Client: The target is a J domain-containing protein from Gammaproteobacteria: MNELKGDLVAAENEINLLNSQLNYKKSTENNNLCDLDILGYEIHPSSHELRKRYKNLASIYHPDKGGSKVMMQRLNDAYEKLRRKVA

The starting nanobody, numbered sequentially along its chain: QVQLVESGGGLVQAGGSLRLSCAASGSISNFNIQGWYRQAPGKQRELVATIFRRGAAEYADSVKGRFTISRDNAKNTVYLQMNSLKPEDTAVYYCRHINEAGGSLPDYWGQGTQVTVSS

Modelled complex:
Amino acid sequence: MNELKGDLVAAENEINLLNSQLNYKKSTENNNLCDLDILGYEIHPSSHELRKRYKNLASIYHPDKGGSKVMMQRLNDAYEKLRRKVA
Amino acid sequence: QVQLVESGGGLVQAGGSLRLSCAASGSISNFNIQGWYRQAPGKQRELVATIFRRGAAEYADSVKGRFTISRDNAKNTVYLQMNSLKPEDTAVYYCRHINEAGGSLPDYWGQGTQVTVSS
Repeated sequence: MNELKGDLVAAENEINLLNSQLNYKKSTENNNLCDLDILGYEIHPSSHELRKRYKNLASIYHPDKGGSKVMMQRLNDAYEKLRRKVA
Repeated sequence: QVQLVESGGGLVQAGGSLRLSCAASGSISNFNIQGWYRQAPGKQRELVATIFRRGAAEYADSVKGRFTISRDNAKNTVYLQMNSLKPEDTAVYYCRHINEAGGSLPDYWGQGTQVTVSS
């Protein structure tokens, strides 16, 4: 009984995680808010601020400093999208 | 200065679950990206999960569907729920906090918590 309840909780957590990942993926395809979030902004920054933040985060996520290739790719994609939309 | 204290590690059998906590204290900025990394013996430290200011998360492919990162802003605490654990998840898990101070982004690391998954 308790083992089955443990399995059900684990399965429910996995389902919730997958749904969240699916919704996030759909959002990032069509939503600047997710790109802003990756760069740590709530509202659109100036072009200068965006470039400076990108360079700082790129240094942080670089493999030499315990970074992540996945995060570098996400950062680069977000930066390119935001560059095109900076007012 | 930001201090990070990880807890919740331990020994668990394959298929089991653990929940890690990372409590942050000190001068926490409004720019706030937190994450979990892990390092197995003889390997480079790798990203496990990152949570951004507004709650979106990214995961390493190896943990997707099994791990969930979450945050409690009132407690300045980040969690990693680890389900369906495998022996290859064995590592020291480190919390990372990226802060903003003036024109720079200082990052902070915890001392780590050991997770050991037996077969």

Consultant: All the structures and binding effects we discuss are computed, not measured.

Client: In round one, are binder mutations F31→P, R54→M and S104→D bad news for binding?

Consultant: Neither good nor bad, by prediction, so the starting sequence remains the working design. In CDR1, P31 gives up the ring's contacts with target G40 and R53. In CDR2, M54 keeps a backbone hydrogen bond to target D37, and two neighbors add their own as the pose shifts, perhaps compensating.

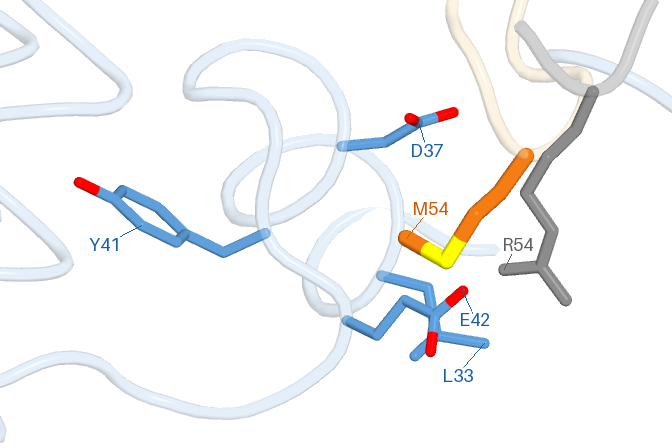
R54→M near target D37 and E42, with the old side chain gray, the new one orange and target residues blue. These views use one predicted model apiece and draw its polar contacts as dashes; some don't hold up in repeat predictions, and the text doesn't count them.

Client: Quick check on S104→H: gain, loss or wash?

Consultant: A predicted wash, so it is dropped. The CDR3 serine only grazes target N56, and histidine finds no lasting partner.

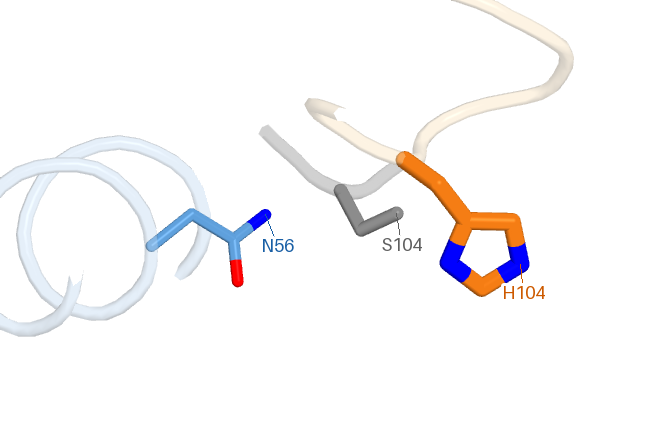
S104→H near target N56.

Client: Is G103→R worse at binding than the working design?

Consultant: Yes, it is modelled as worse. This CDR3 glycine's backbone hydrogen-bonds to target N56. The variant cannot be placed reliably, but the loop may need glycine's small size or flexibility.

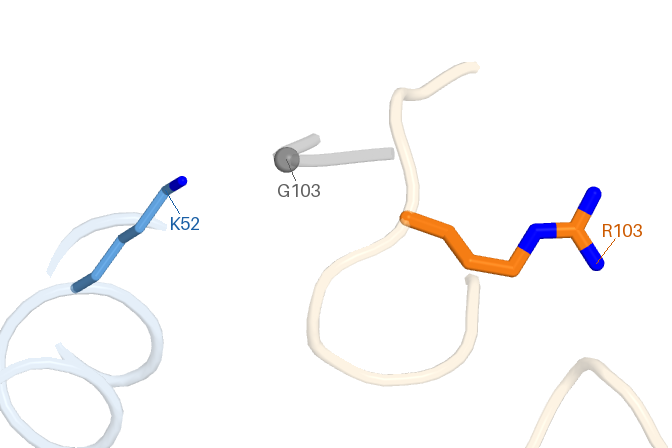
G103→R laid onto the earlier pose, near target K52.

Client: Can I33→V, F52→E and Y59→R together out-bind the working design?

Consultant: No, the prediction falls far short, with no dependable pose. Binder F52 rests against target D37, I38 and M71, while the other two make little contact. Glutamate plausibly clashes with that acidic and greasy patch, though its effect isn't isolated.

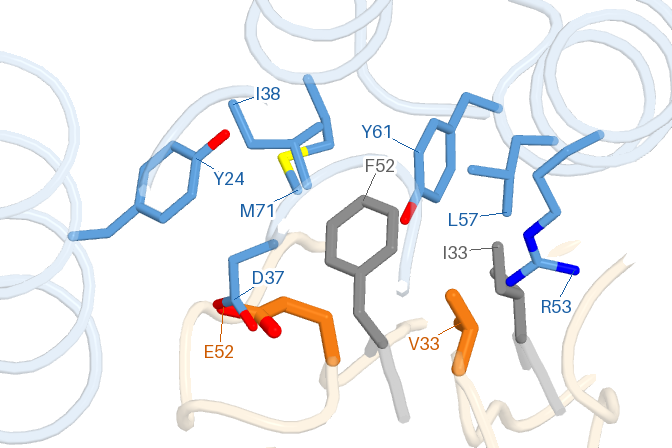
F52→E and I33→V near target D37, I38, Y61 and M71.

Client: True or false: R54→N costs some binding.

Consultant: True, a loss is predicted. Binder R54 lies against target D37, and the variant's placement is uncertain. Methionine is tolerated in round one's combination, so length may matter more than charge.

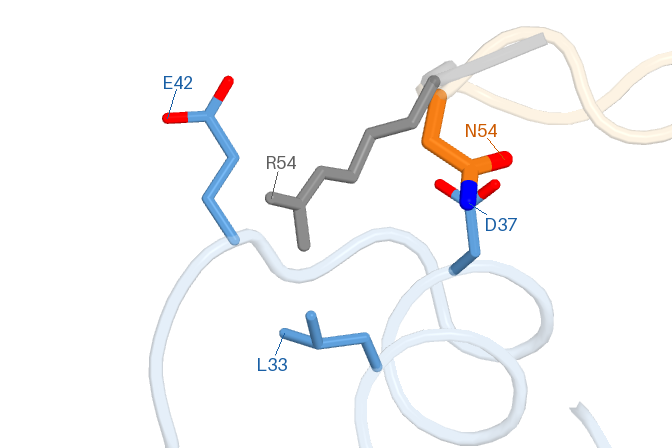
R54→N laid onto the earlier pose, near target L33, D37 and E42.

Client: Does R53→P make the nanobody a weaker binder?

Consultant: Not weaker, just equivalent in the predictions, so it isn't kept. CDR2 loses a salt bridge to target E42, but the shifted pose brings new contacts with target C34, D37 and E42 that may offset it.

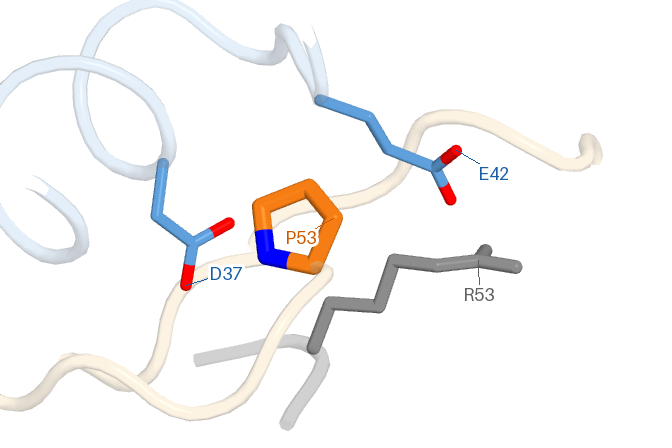
R53→P near target D37 and E42.

Client: Is P106→Y bad news?

Consultant: No, it's good news for predicted binding, and it joins the working design. Neither residue at this CDR3 position steadily touches the target, so the benefit seems indirect. Removing proline's backbone constraint may allow the accompanying shift, which brings binder F52 and A56 against target L33.

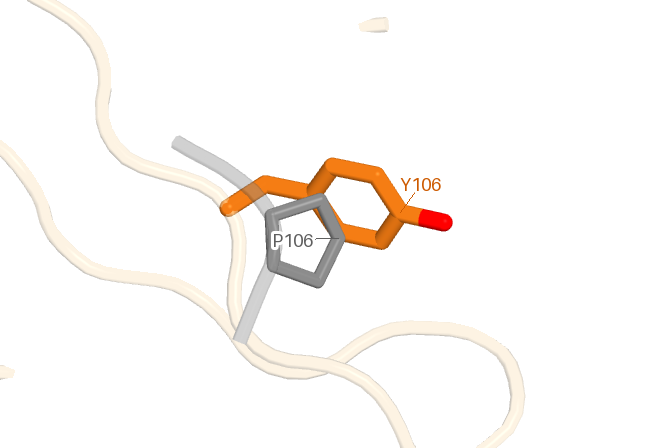
P106→Y, with no target residue close enough to draw.

Client: A56→T: gain, loss or wash?

Consultant: A computed wash, so alanine stays. This CDR2 position leaves target L33 for C34 and D37, hydrogen-bonding to the latter. Meanwhile binder R54 loses a salt bridge to D37, so the changes may cancel.

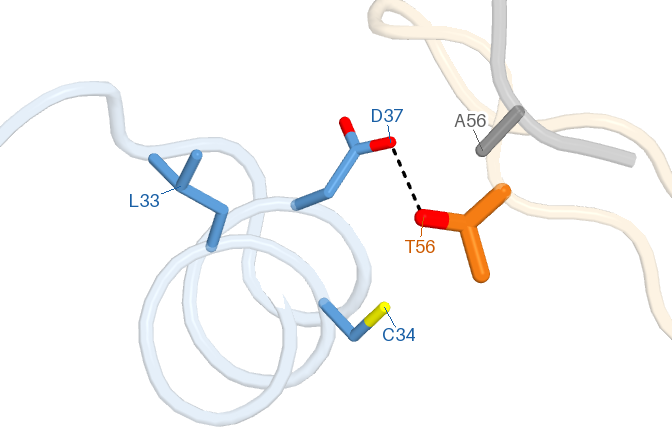
A56→T near target L33, C34 and D37.

Client: Is the variant with F31→I, N32→S and E58→I worse?

Consultant: No, it is predicted to be better, and all three carry forward. In CDR2, I58 gives up a salt bridge to target R74 but still lies against it and reaches target L33, which may suit a nonpolar side chain. Binder I31 keeps contact with target R53, and S32 has no steady partner. No single mutation can take the credit.

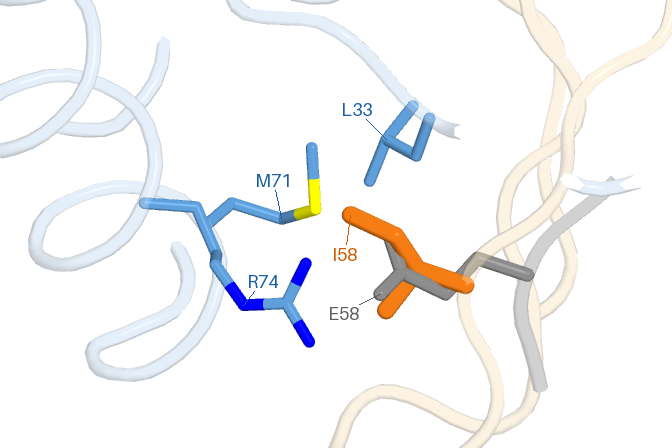
E58→I near target L33, M71 and R74.

Client: Can L105→W out-bind the working design?

Consultant: No, it is expected to fall short. Both CDR3 side chains touch target R53, N56, L57 and I60, so those contacts don't explain it. The bulkier ring may disturb its surroundings, since binder R96 loses touch with target Y61.

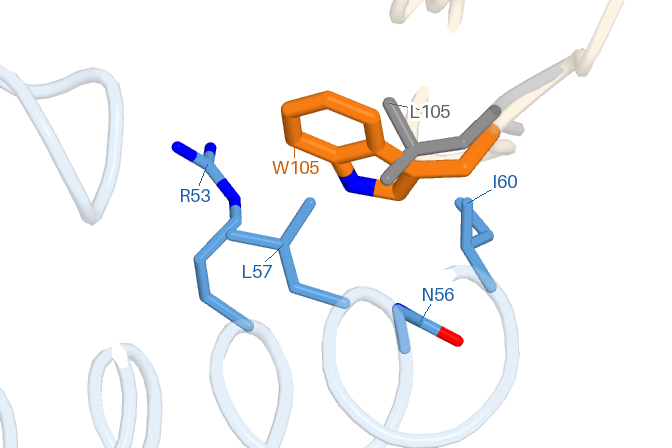
L105→W near target R53, N56, L57 and I60, with the old binder laid onto the new pose.

Client: True or false: I31→L, R96→G and L105→M cost binding.

Consultant: True, predicted binding drops. In CDR3, G96 loses arginine's hydrogen bond to the target's I60 backbone and its contact with Y61. Binder M105 also lets go of target I60, and L31 of target R53. Any of these could contribute.

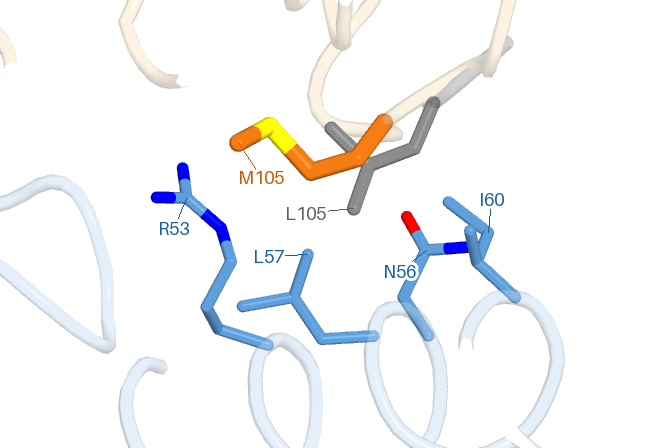
L105→M near target R53, N56, L57 and I60.

Client: Does A56→T weaken the current working design?

Consultant: It is predicted to strengthen it, in fact, and is kept. Threonine again meets target C34 and hydrogen-bonds to D37, a natural partner for a hydroxyl, while the backbones of binder R53 and R54 also bond to D37. Only I31, S32 and I58 distinguish this binder from round eight's, so the benefit apparently depends on that background.

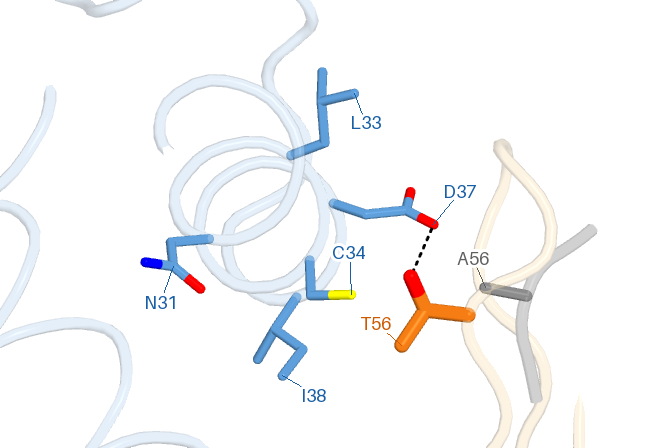
A56→T near target L33, C34, D37 and I38.

Client: Is F52→V bad news?

Consultant: Yes, for predicted binding. Valine still touches target D37 and I38 but no longer reaches M71, suggesting that the ring's size matters as well as its greasiness.

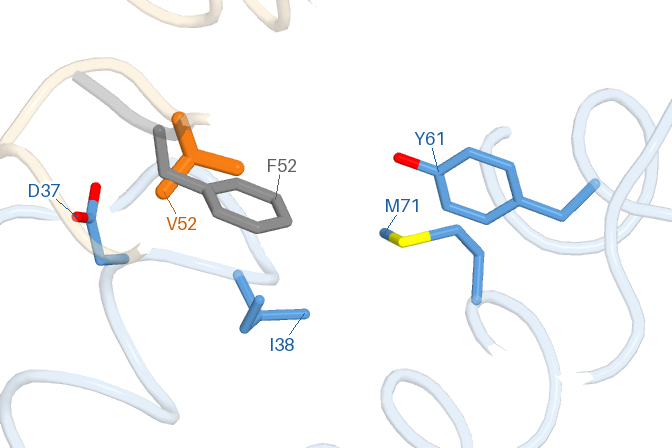
F52→V near target D37, I38, Y61 and M71.

Client: N30→S: gain, loss or wash?

Consultant: A modelled wash, so N30 stays. Neither residue at this CDR1 position holds on to the target.

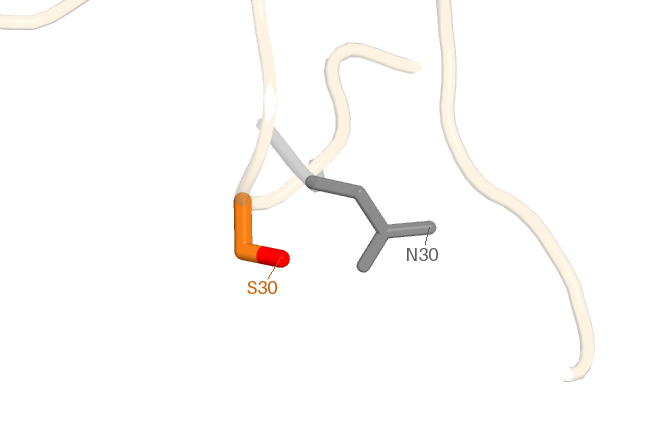
N30→S, with no target residue close enough to draw.

Client: Is the combination of F52→I, G103→N and D107→G worse?

Consultant: Yes, far worse by prediction, and without a trustworthy pose. It removes the CDR2 ring and alters two CDR3 residues that only brush the target. Earlier single mutations make binder positions 52 and 103 suspects, but the blame can't be divided.

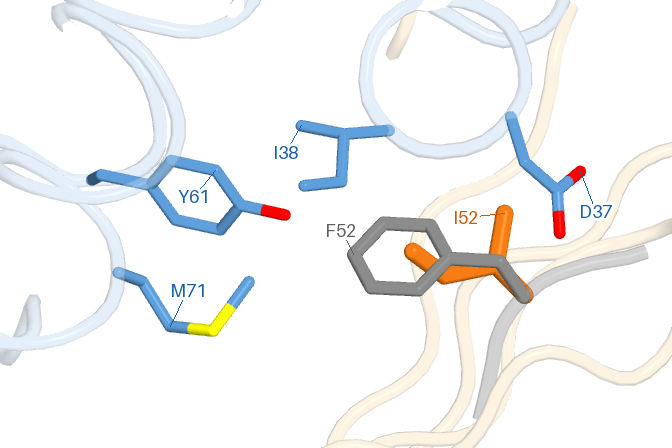
F52→I near target D37, I38, Y61 and M71.

Client: Can I33→L, I98→F and E100→R out-bind the working design?

Consultant: No, they are computed to fall far short, and no convincing pose emerges. Binder I33 makes only glancing contact, but in CDR3, I98 sits against target I60 and Y61, and E100 forms a salt bridge with target R53. Crowding at 98 or charge repulsion at 100 could be responsible.

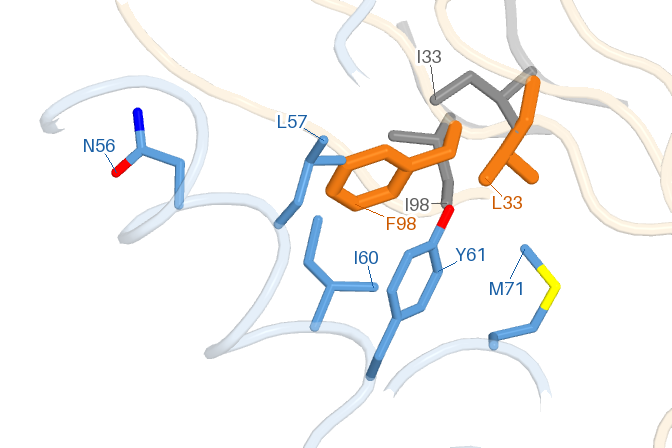
I98→F and I33→L laid onto the earlier pose, near target L57, I60 and Y61.

Client: True or false: Q34→M, A57→T and D107→S cost binding.

Consultant: False; predicted binding improves, and all three are kept. M34 in CDR1, like the glutamine, has no steady contact. T57 in CDR2 now skims target R74, and S107 skims target I60 as aspartate does. Binder T56 gains contact with target I38, but the contacts don't clearly explain the improvement.

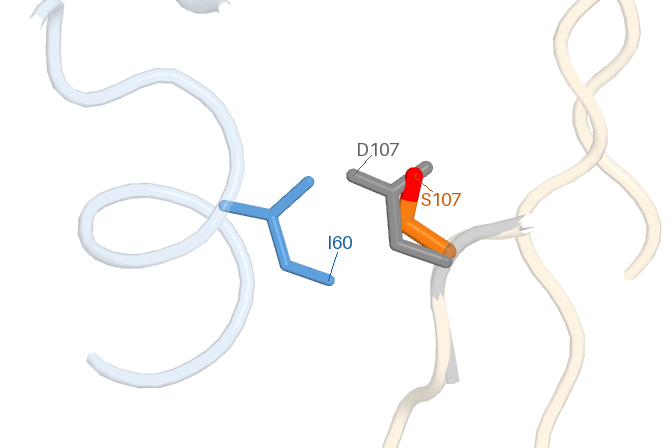
D107→S near target I60.

Client: Which design comes out best overall?

Consultant: That one, which is predicted to bind far better than the start and has a confidently modelled interface. It carries F31→I, N32→S, Q34→M, A56→T, A57→T, E58→I, P106→Y and D107→S.

Its sequence is: QVQLVESGGGLVQAGGSLRLSCAASGSISNISIMGWYRQAPGKQRELVATIFRRGTTIYADSVKGRFTISRDNAKNTVYLQMNSLKPEDTAVYYCRHINEAGGSLYSYWGQGTQVTVSS

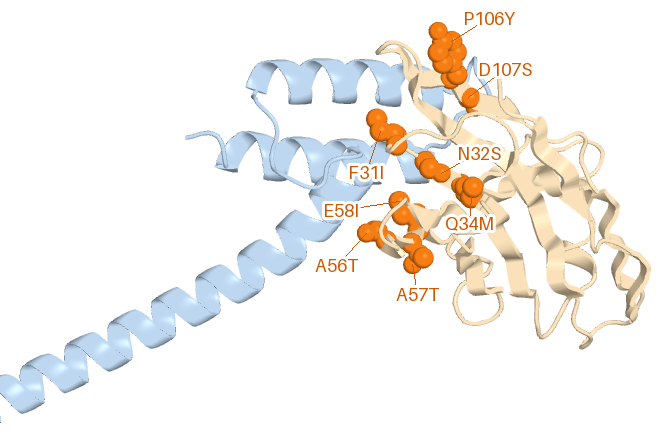
The final complex, with the target pale blue, the binder pale orange and side chains that differ from the start as orange spheres.

Client: So what does this target want from a binder?

Consultant: The predictions favor two main grips. In CDR2, they favor an aromatic F52 spanning target D37, I38 and M71, backbone hydrogen bonds to D37 from binder positions 54 to 56, and probably a long side chain at 54. A small hydroxyl-bearing T56 helps in the background that includes nonpolar I58, which ends up against target M71 and R74.

In CDR3, they favor medium-sized aliphatic residues, I98 and L105, on the target's helical stretch of N56, L57, I60 and Y61, with binder R96 bonding to the backbones of target I60 and G66. Tyrosine is preferred to proline at binder position 106, apparently indirectly.

In the binder, they argue against shrinking F52, or putting asparagine at 54, arginine at 103 or tryptophan at 105. Removing R96, enlarging I98 and reversing the charge of E100 also look risky, though that evidence comes only from combined mutations.